# Side-chain swaps in a minibinder against a PD1-like protein

The target is a predicted DNA-binding protein with a PD1-like DNA-binding motif, possibly just one domain of it.

Target sequence: MFASQVVVGRTFVAVLEPGDDVLDSLAGVCARFGVDNAYIPVFLGAFAEITVIGAEHPPPDEDEPLQTSVVVRNCEGLGSGTVARGPEGPLVHLHVTVGAKGDSARATAGHVLAGTVQYPTEVIITEIVSPVLSRRPNDRARGLATLTFDAS

Starting minibinder: MTKEELEAEVERYVRMLEALGPAPARIAEKAVKQWRKAGKMDNPELQLDVYLQLKMLFRYLANGGQ

Folding the sequences together gives this model.
């Protein structure tokens, strides 16, 4: 286990509009305000479609590069995430819990791979000024990129 | 999206997958081969499908496959 105290900076409010790509729009908000590191404490809305994945077994490899994902349509729910420095800008890591409209008390949860907004989706993003959050190769994760920072 | 825009986006995702390190790059090799095949076949539907696969693969591998 490794940890650090964070210093938070600016907090932004955003609304994603119908037809917006979820992950591209979140990265776009960060990029617009020059934010490379953040967390997303508020993410709530409704989606025409959202694709989630949950790792059922060890990290992916050449034989199984992408595990089976689930597509949930006509749904709403909530999520949270982190934003770290990626290869070409802010890299959003978002998990959600969403339920299909008309399917009471049922939800699907996981790592978001894709999504399209159906109704205005409300987002709060808080900048992390320090430490720097990045994604780097990790031998403990079979060389896959994981969240890293200087611990204190 | 034009054919030129699609090609630029695929190149961008391949570059980003390689930048994640050798393991993500190796895991993505099948999809990169499928992209080259689709281009040789001049099959726009298959090209779009492989682009979307590369995009999702990046989003998965960039977060440790979690």
């Amino acid at each position: 286990m490794f940890a650090s105290q964070v210093v938070v900076g600016r907090t932004f409010v955003a609304v994603l509009e119908p037809g917006d790509d979820v992950l591209d729009s979140l990265a776009g908000v960060c990029a617009r305000f020059g934010v490379d590191n953040a967390y997303i404490p508020v993410f709530l809305g409704a989606f025409a479609e959202i694709t989630v994945i949950g790792a059922e077994h060890p990290p992916p490899d050449e034989d199984e590069p992408l595990q089976t994902s689930v597509v949930v349509r006509n749904c709403e729910g909530l999520g949270s995430g982190t934003v770290a420095r990626g290869p070409e800008g802010p890299l959003v890591h978002l998990h959600v819990t969403v339920g299909a409209k008309g399917d009471s008390a049922r939800a699907t949860a996981g790592h978001v791979l894709a999504g399209t907004v159906q109704y205005p989706t409300e987002v709060i993003i808080t900048e992390i000024v320090s430490p720097v959050l990045s994604r780097r190769p990790n031998d403990r994760a079979r060389g896959l990129a994981t969240l890293t920072f200087d611990a204190s | 999206m034009t054919k030129e825009e699609l090609e630029a986006e695929v190149e961008r995702y391949v570059r980003m997958l390689e930048a994640l390190g050798p393991a993500p790059a190796r895991i993505a090799e099948k999809a990169v081969k499928q992209w080259r095949k689709a281009g040789k076949m001049d099959n726009p539907e298959l090209q779009l499908d492989v682009y979307l696969q590369l995009k999702m693969l990046f989003r998965y591998l960039a977060n440790g496959g979690q």

All structures and binding effects here come from computation and should not be taken as experimental results.

The 66-residue binder has three helices. Helix 1 rests on target Pro87 and Glu88, while helix 2 reaches target Glu62 and Leu144. Helix 3 lies against a surface that includes target Leu66, Leu91, His111 and Leu113, and a short tail makes backbone hydrogen bonds. Each variant is compared with its parent, the best design so far.

## Alanine 23 to arginine

Ala23, in binder helix 2, only grazes target Arg142 and Leu144. Swapping it for arginine is disfavored by the calculation. Arg23 hydrogen-bonds to the backbone of target Pro60 and Glu62 and packs against Asp61 and Leu144, so the contacts alone do not explain the loss.

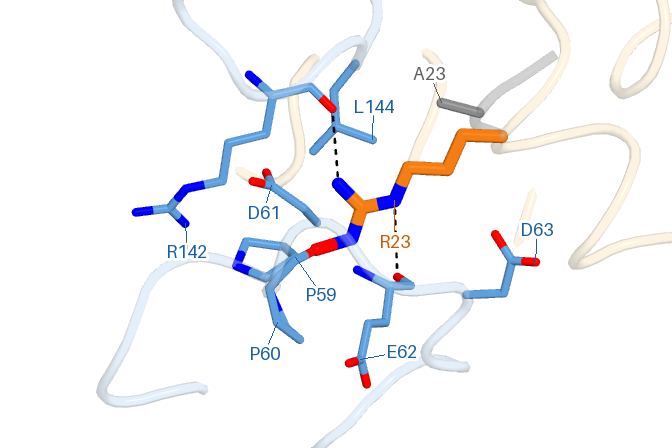
Alanine 23 (gray) to arginine (orange), with target residues in blue, including Pro60, Glu62 and Leu144. In every panel, a dashed line is a polar contact in that particular model; a bond that most other predictions lack is treated as absent in the text.

## Leucine 20 to aspartate

Leu20, in binder helix 1, brushes target Pro87, Pro137 and Ala145. The aspartate variant is far inferior by the score and has no reliable docked position. A charge may be poorly tolerated among these nonpolar neighbors.

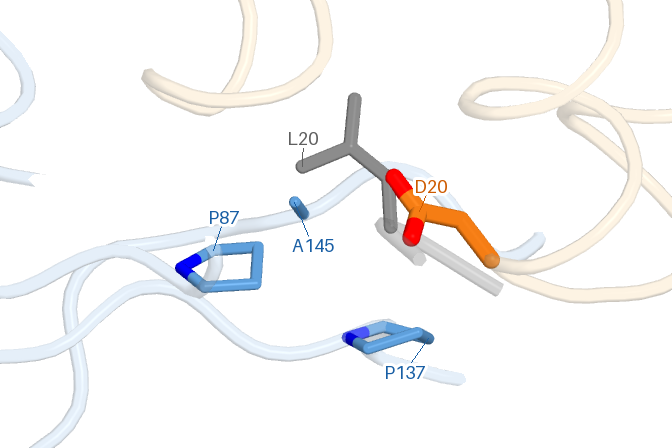
Leucine 20 to aspartate, with target Pro87, Pro137 and Ala145.

## Glutamine 66 to glutamate

The binder's terminal Gln66 hydrogen-bonds through its backbone to target His111. With glutamate, the score is essentially unchanged, and the parent stays. Glu66 keeps no lasting contact, suggesting that this bond contributes little.

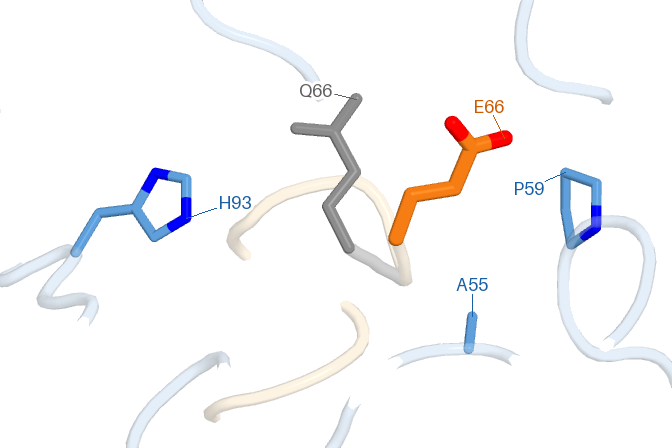
Glutamine 66 to glutamate, with target Ala55, Pro59 and His93.

## Leucine 20 to glutamate

This swap puts a longer acid in place of Leu20, with its light contacts to target Pro87, Pro137 and Ala145. The calculation strongly disfavors it and finds no dependable pose. The extra methylene evidently does not make the charge acceptable.

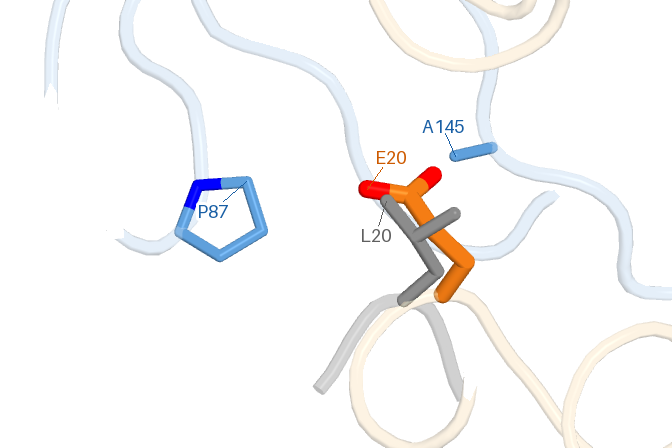
Leucine 20 to glutamate, overlaid on the parent's pose, with target Pro87 and Ala145.

## Glycine 64 to glutamate

Gly64, just past binder helix 3, makes a backbone-to-backbone hydrogen bond with target Ala145. Glutamate is far inferior by the score, and the binder's placement becomes uncertain. Having no side chain, glycine can approach closely and adopt unusual backbone angles; either may be needed here.

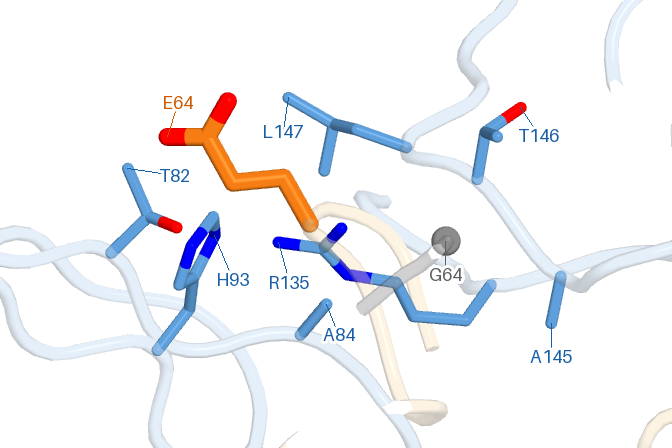
Glycine 64 to glutamate, overlaid on the parent's pose, with target His93, Arg135 and Ala145.

## Glycine 64 to arginine

Here a positive side chain replaces Gly64, the backbone partner of target Ala145. The variant is heavily disfavored by the calculation, with no trustworthy pose. Since both charges fare badly, size or backbone geometry is the likelier problem.

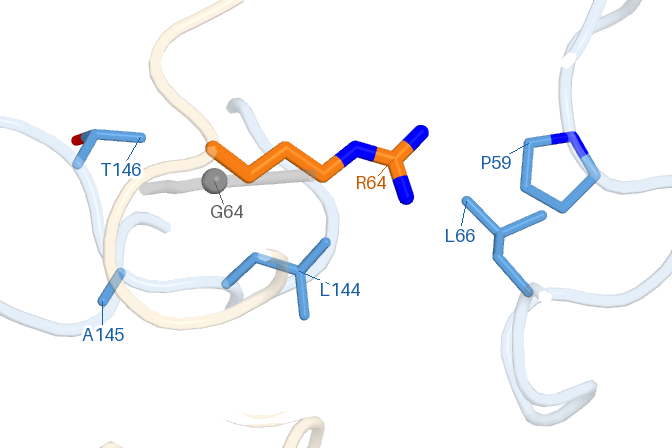
Glycine 64 to arginine, with target Leu144, Ala145 and Thr146.

## Alanine 19 to aspartate

Ala19, in binder helix 1, packs against target Pro87. The calculation rates aspartate about even with the parent, which is retained. Asp19 has no steady contact, but binder Ile27 now packs against target Glu62, and the Gln66 backbone bonds to target His95. These small changes may offset one another.

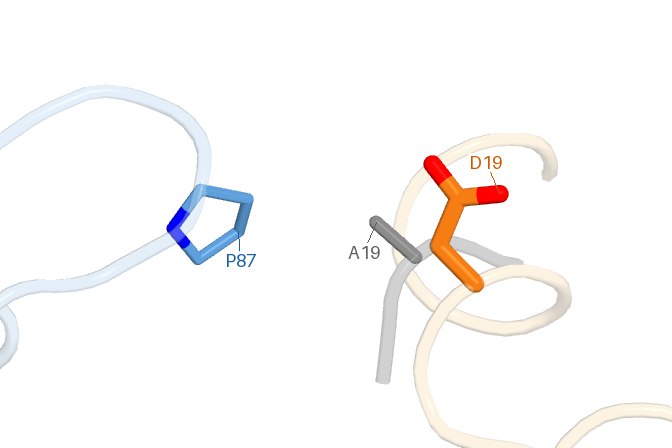
Alanine 19 to aspartate, with target Pro87.

## Leucine 20 to arginine

A positive charge now replaces Leu20 beside target Pro87, Pro137 and Ala145. By the score this variant is far inferior, and it docks in no convincing way. With charges of either sign disfavored, leucine probably supplies nonpolar packing, perhaps partly within the binder itself.

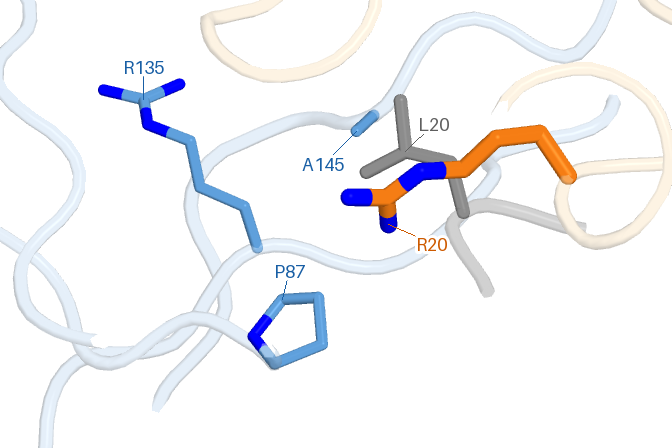
Leucine 20 to arginine, with target Pro87, Arg135 and Ala145.

## Lysine 55 to proline

Lys55, in binder helix 3, forms a salt bridge with target Asp24. Proline is strongly disfavored by the calculation, leaving the pose unresolved. It removes the charge and also lacks the backbone NH that a helix uses, so the salt bridge alone cannot be blamed.

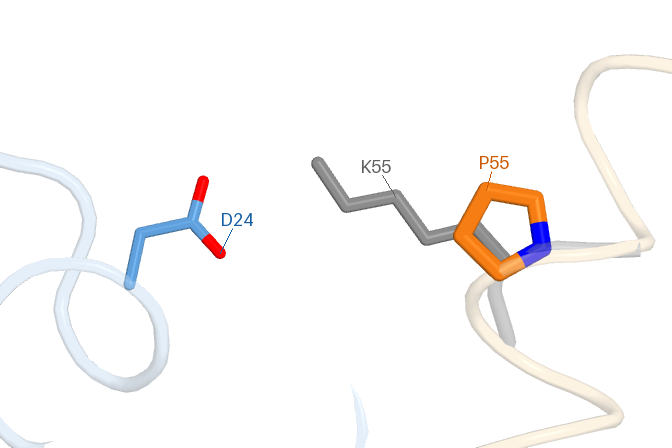
Lysine 55 to proline, with target Asp24.

## Proline 24 to methionine

Pro24, in binder helix 2, sits against target Leu144. Methionine leaves the score about level, and the swap is not kept. Met24 touches both Leu144 and Ala145 of the target, but the added reach apparently earns little.

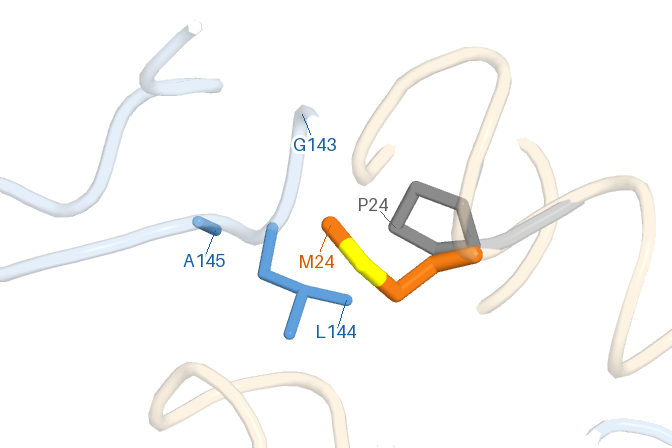
Proline 24 to methionine, with target Gly143, Leu144 and Ala145.

## Tyrosine 60 to glutamine

Tyr60, in binder helix 3, packs against target Ile53, Pro60, Leu66 and Leu113. The calculation disfavors glutamine by a wide margin and yields no credible complex. A slimmer, polar side chain probably cannot cover this hydrophobic patch as the ring does.

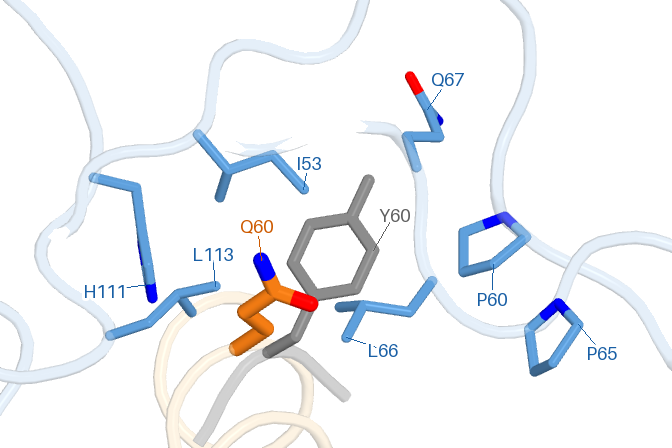
Tyrosine 60 to glutamine, overlaid on the parent's pose, with target Ile53, Pro60, Leu66 and Leu113.

## Isoleucine 27 to leucine

Ile27, in binder helix 2, makes only glancing contact with target Pro60, Glu62 and Pro65. The leucine variant is superior by the score and becomes the parent. Leu27 packs against target Asp63 and Pro65. Branching one carbon farther from the backbone may fit this loop better, and leucine also suits helices well.

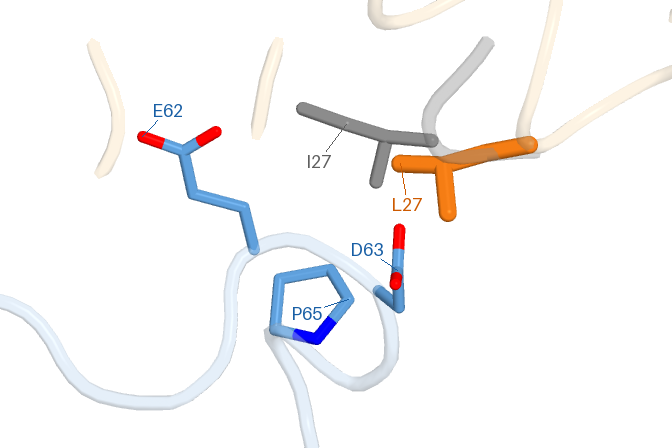
Isoleucine 27 to leucine, the old binder overlaid on the new pose, with target Glu62, Asp63 and Pro65.

## Alanine 23 to arginine, with Leu27

In this parent, Ala23 has no consistent target contact. Arginine is strongly disfavored by the calculation. Arg23 bonds to the backbone of target Glu62 and Arg142 and packs against Glu62 and Leu144, but lies near Arg142's positive charge. Binder Ala19 and Arg26 gain contacts, while Arg12 loses its salt bridge to target Glu88, and Met56 and Leu57 lose some packing. Repulsion and a shifted pose may both contribute.

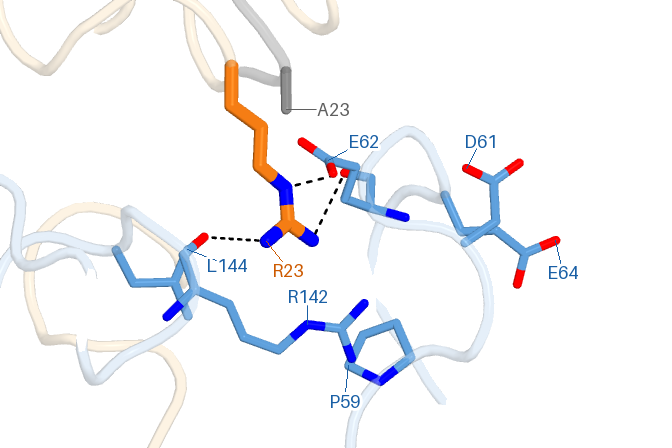
Alanine 23 to arginine, with target Glu62, Arg142 and Leu144.

## Glycine 64 to aspartate

A shorter acid replaces Gly64, which bonds to the backbone of target Ala145. The result is far inferior by the score, with no settled pose. Even this compact side chain seems incompatible with the space or geometry available.

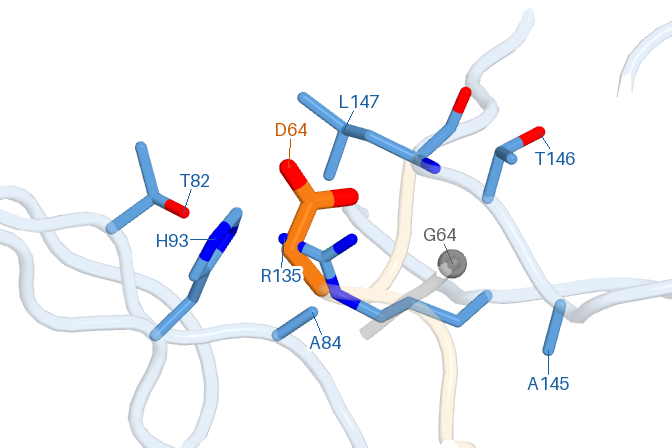
Glycine 64 to aspartate, overlaid on the parent's pose, with target His93, Arg135 and Ala145.

## Leucine 27 to lysine

Binder Leu27 rests on target Asp63 and Pro65. The calculation disfavors lysine, so leucine stays. Lys27 keeps those contacts, reaches target Leu144 and bonds to the backbone of Glu62 and Glu64, without forming a salt bridge. Binder Ala19, Leu20 and Ala23 gain packing, but Tyr60 loses contact with target Pro65 and Leu113, which may outweigh the gains.

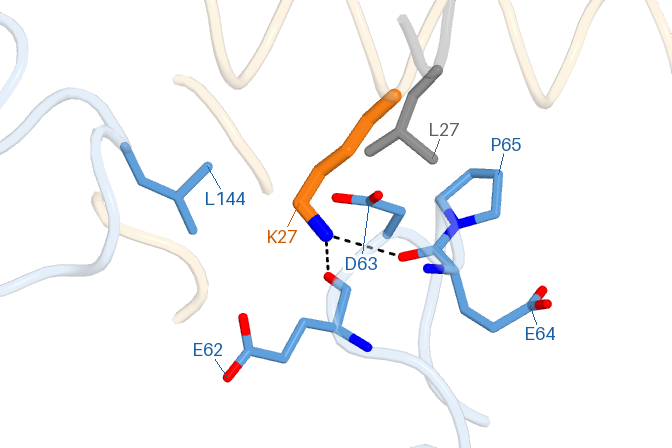
Leucine 27 to lysine, the old binder overlaid on the new pose, with target Glu62, Asp63, Glu64 and Pro65.

## Arginine 59 to asparagine

Arg59, in binder helix 3, forms salt bridges with target Asp21 and Asp24, packs against Leu23, and hydrogen-bonds to His111 and the Leu113 backbone. Asparagine is favored by the calculation, and this variant becomes the parent.

Asn59 gives up the salt bridges and bonds to target His111 and the Val92 backbone. Binder Ala23, Met56 and Tyr60 gain packing on target Glu62, Leu66 and Pro60 respectively, while Phe58 loses target Leu91. The compact amide may let the helix seat better, at a lower cost in shed water than a charged group.

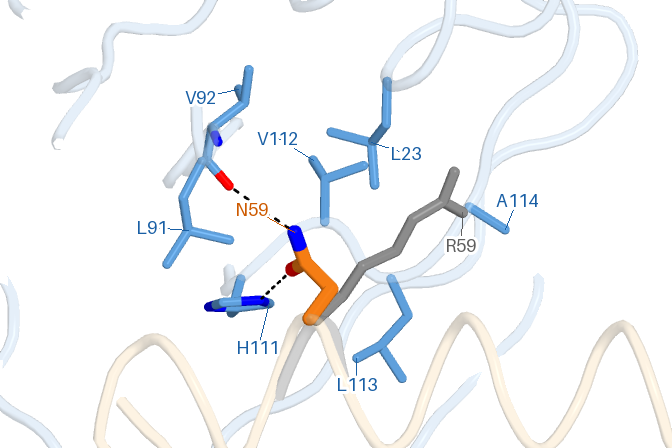
Arginine 59 to asparagine, with target Val92, His111 and Leu113.

## Alanine 23 to arginine, with Leu27 and Asn59

Binder Ala23 now packs against target Glu62. The arginine variant is inferior by the score. Arg23 bonds to that residue's backbone, and binder Phe58 regains target Leu91. However, Arg12 loses its bridge to target Glu88, and Met56 and Leu57 leave target Leu66. The long side chain may gain its bond by unsettling contacts elsewhere.

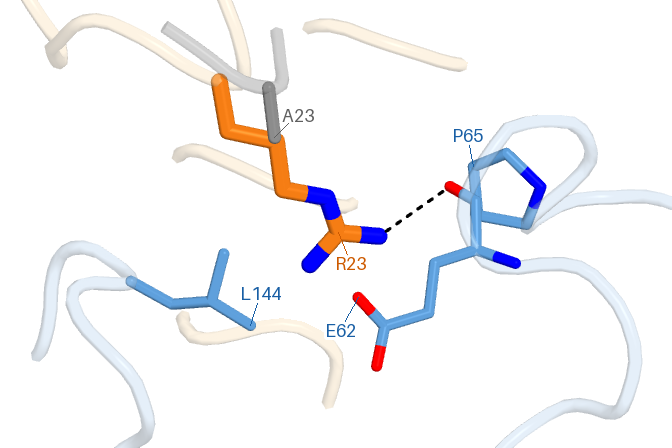
Alanine 23 to arginine, with target Glu62, Pro65 and Leu144.

## The best design

The best design carries isoleucine 27 to leucine and arginine 59 to asparagine. It is far superior to the start by the score, and its interface is predicted with confidence.

Final sequence: MTKEELEAEVERYVRMLEALGPAPARLAEKAVKQWRKAGKMDNPELQLDVYLQLKMLFNYLANGGQ

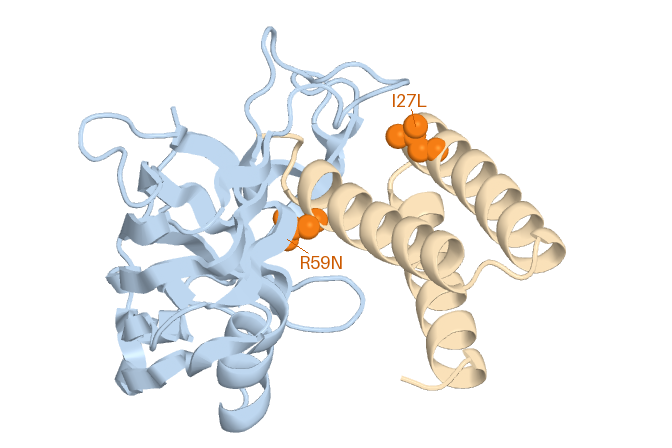
The final complex, with the target pale blue, the binder pale orange and the changed side chains as orange spheres.

## What this target wants

The predictions favor a binder anchored by helix 3, with a large ring at position 60 covering target Ile53, Pro60, Leu66 and Leu113. At 59 they prefer a compact amide that bonds to target Val92 and His111. They also favor glycine at 64, leucine at 27 against the target loop around Pro65, a nonpolar residue at 20, and alanine over arginine at 23.

The model shows further support from binder Met56, Leu57 and Asn63, and from basic residues 12, 15, 26, 30 and 55 pairing with target acids, though no swap isolates these contributions. Positions 19, 24 and 66 tolerate the swaps tried.

The calculations argue against charges at 20 or 64, glutamine at 60, lysine at 27 and proline at 55. Above all, extra contacts at one residue do not ensure better predicted binding, especially when packing elsewhere is lost.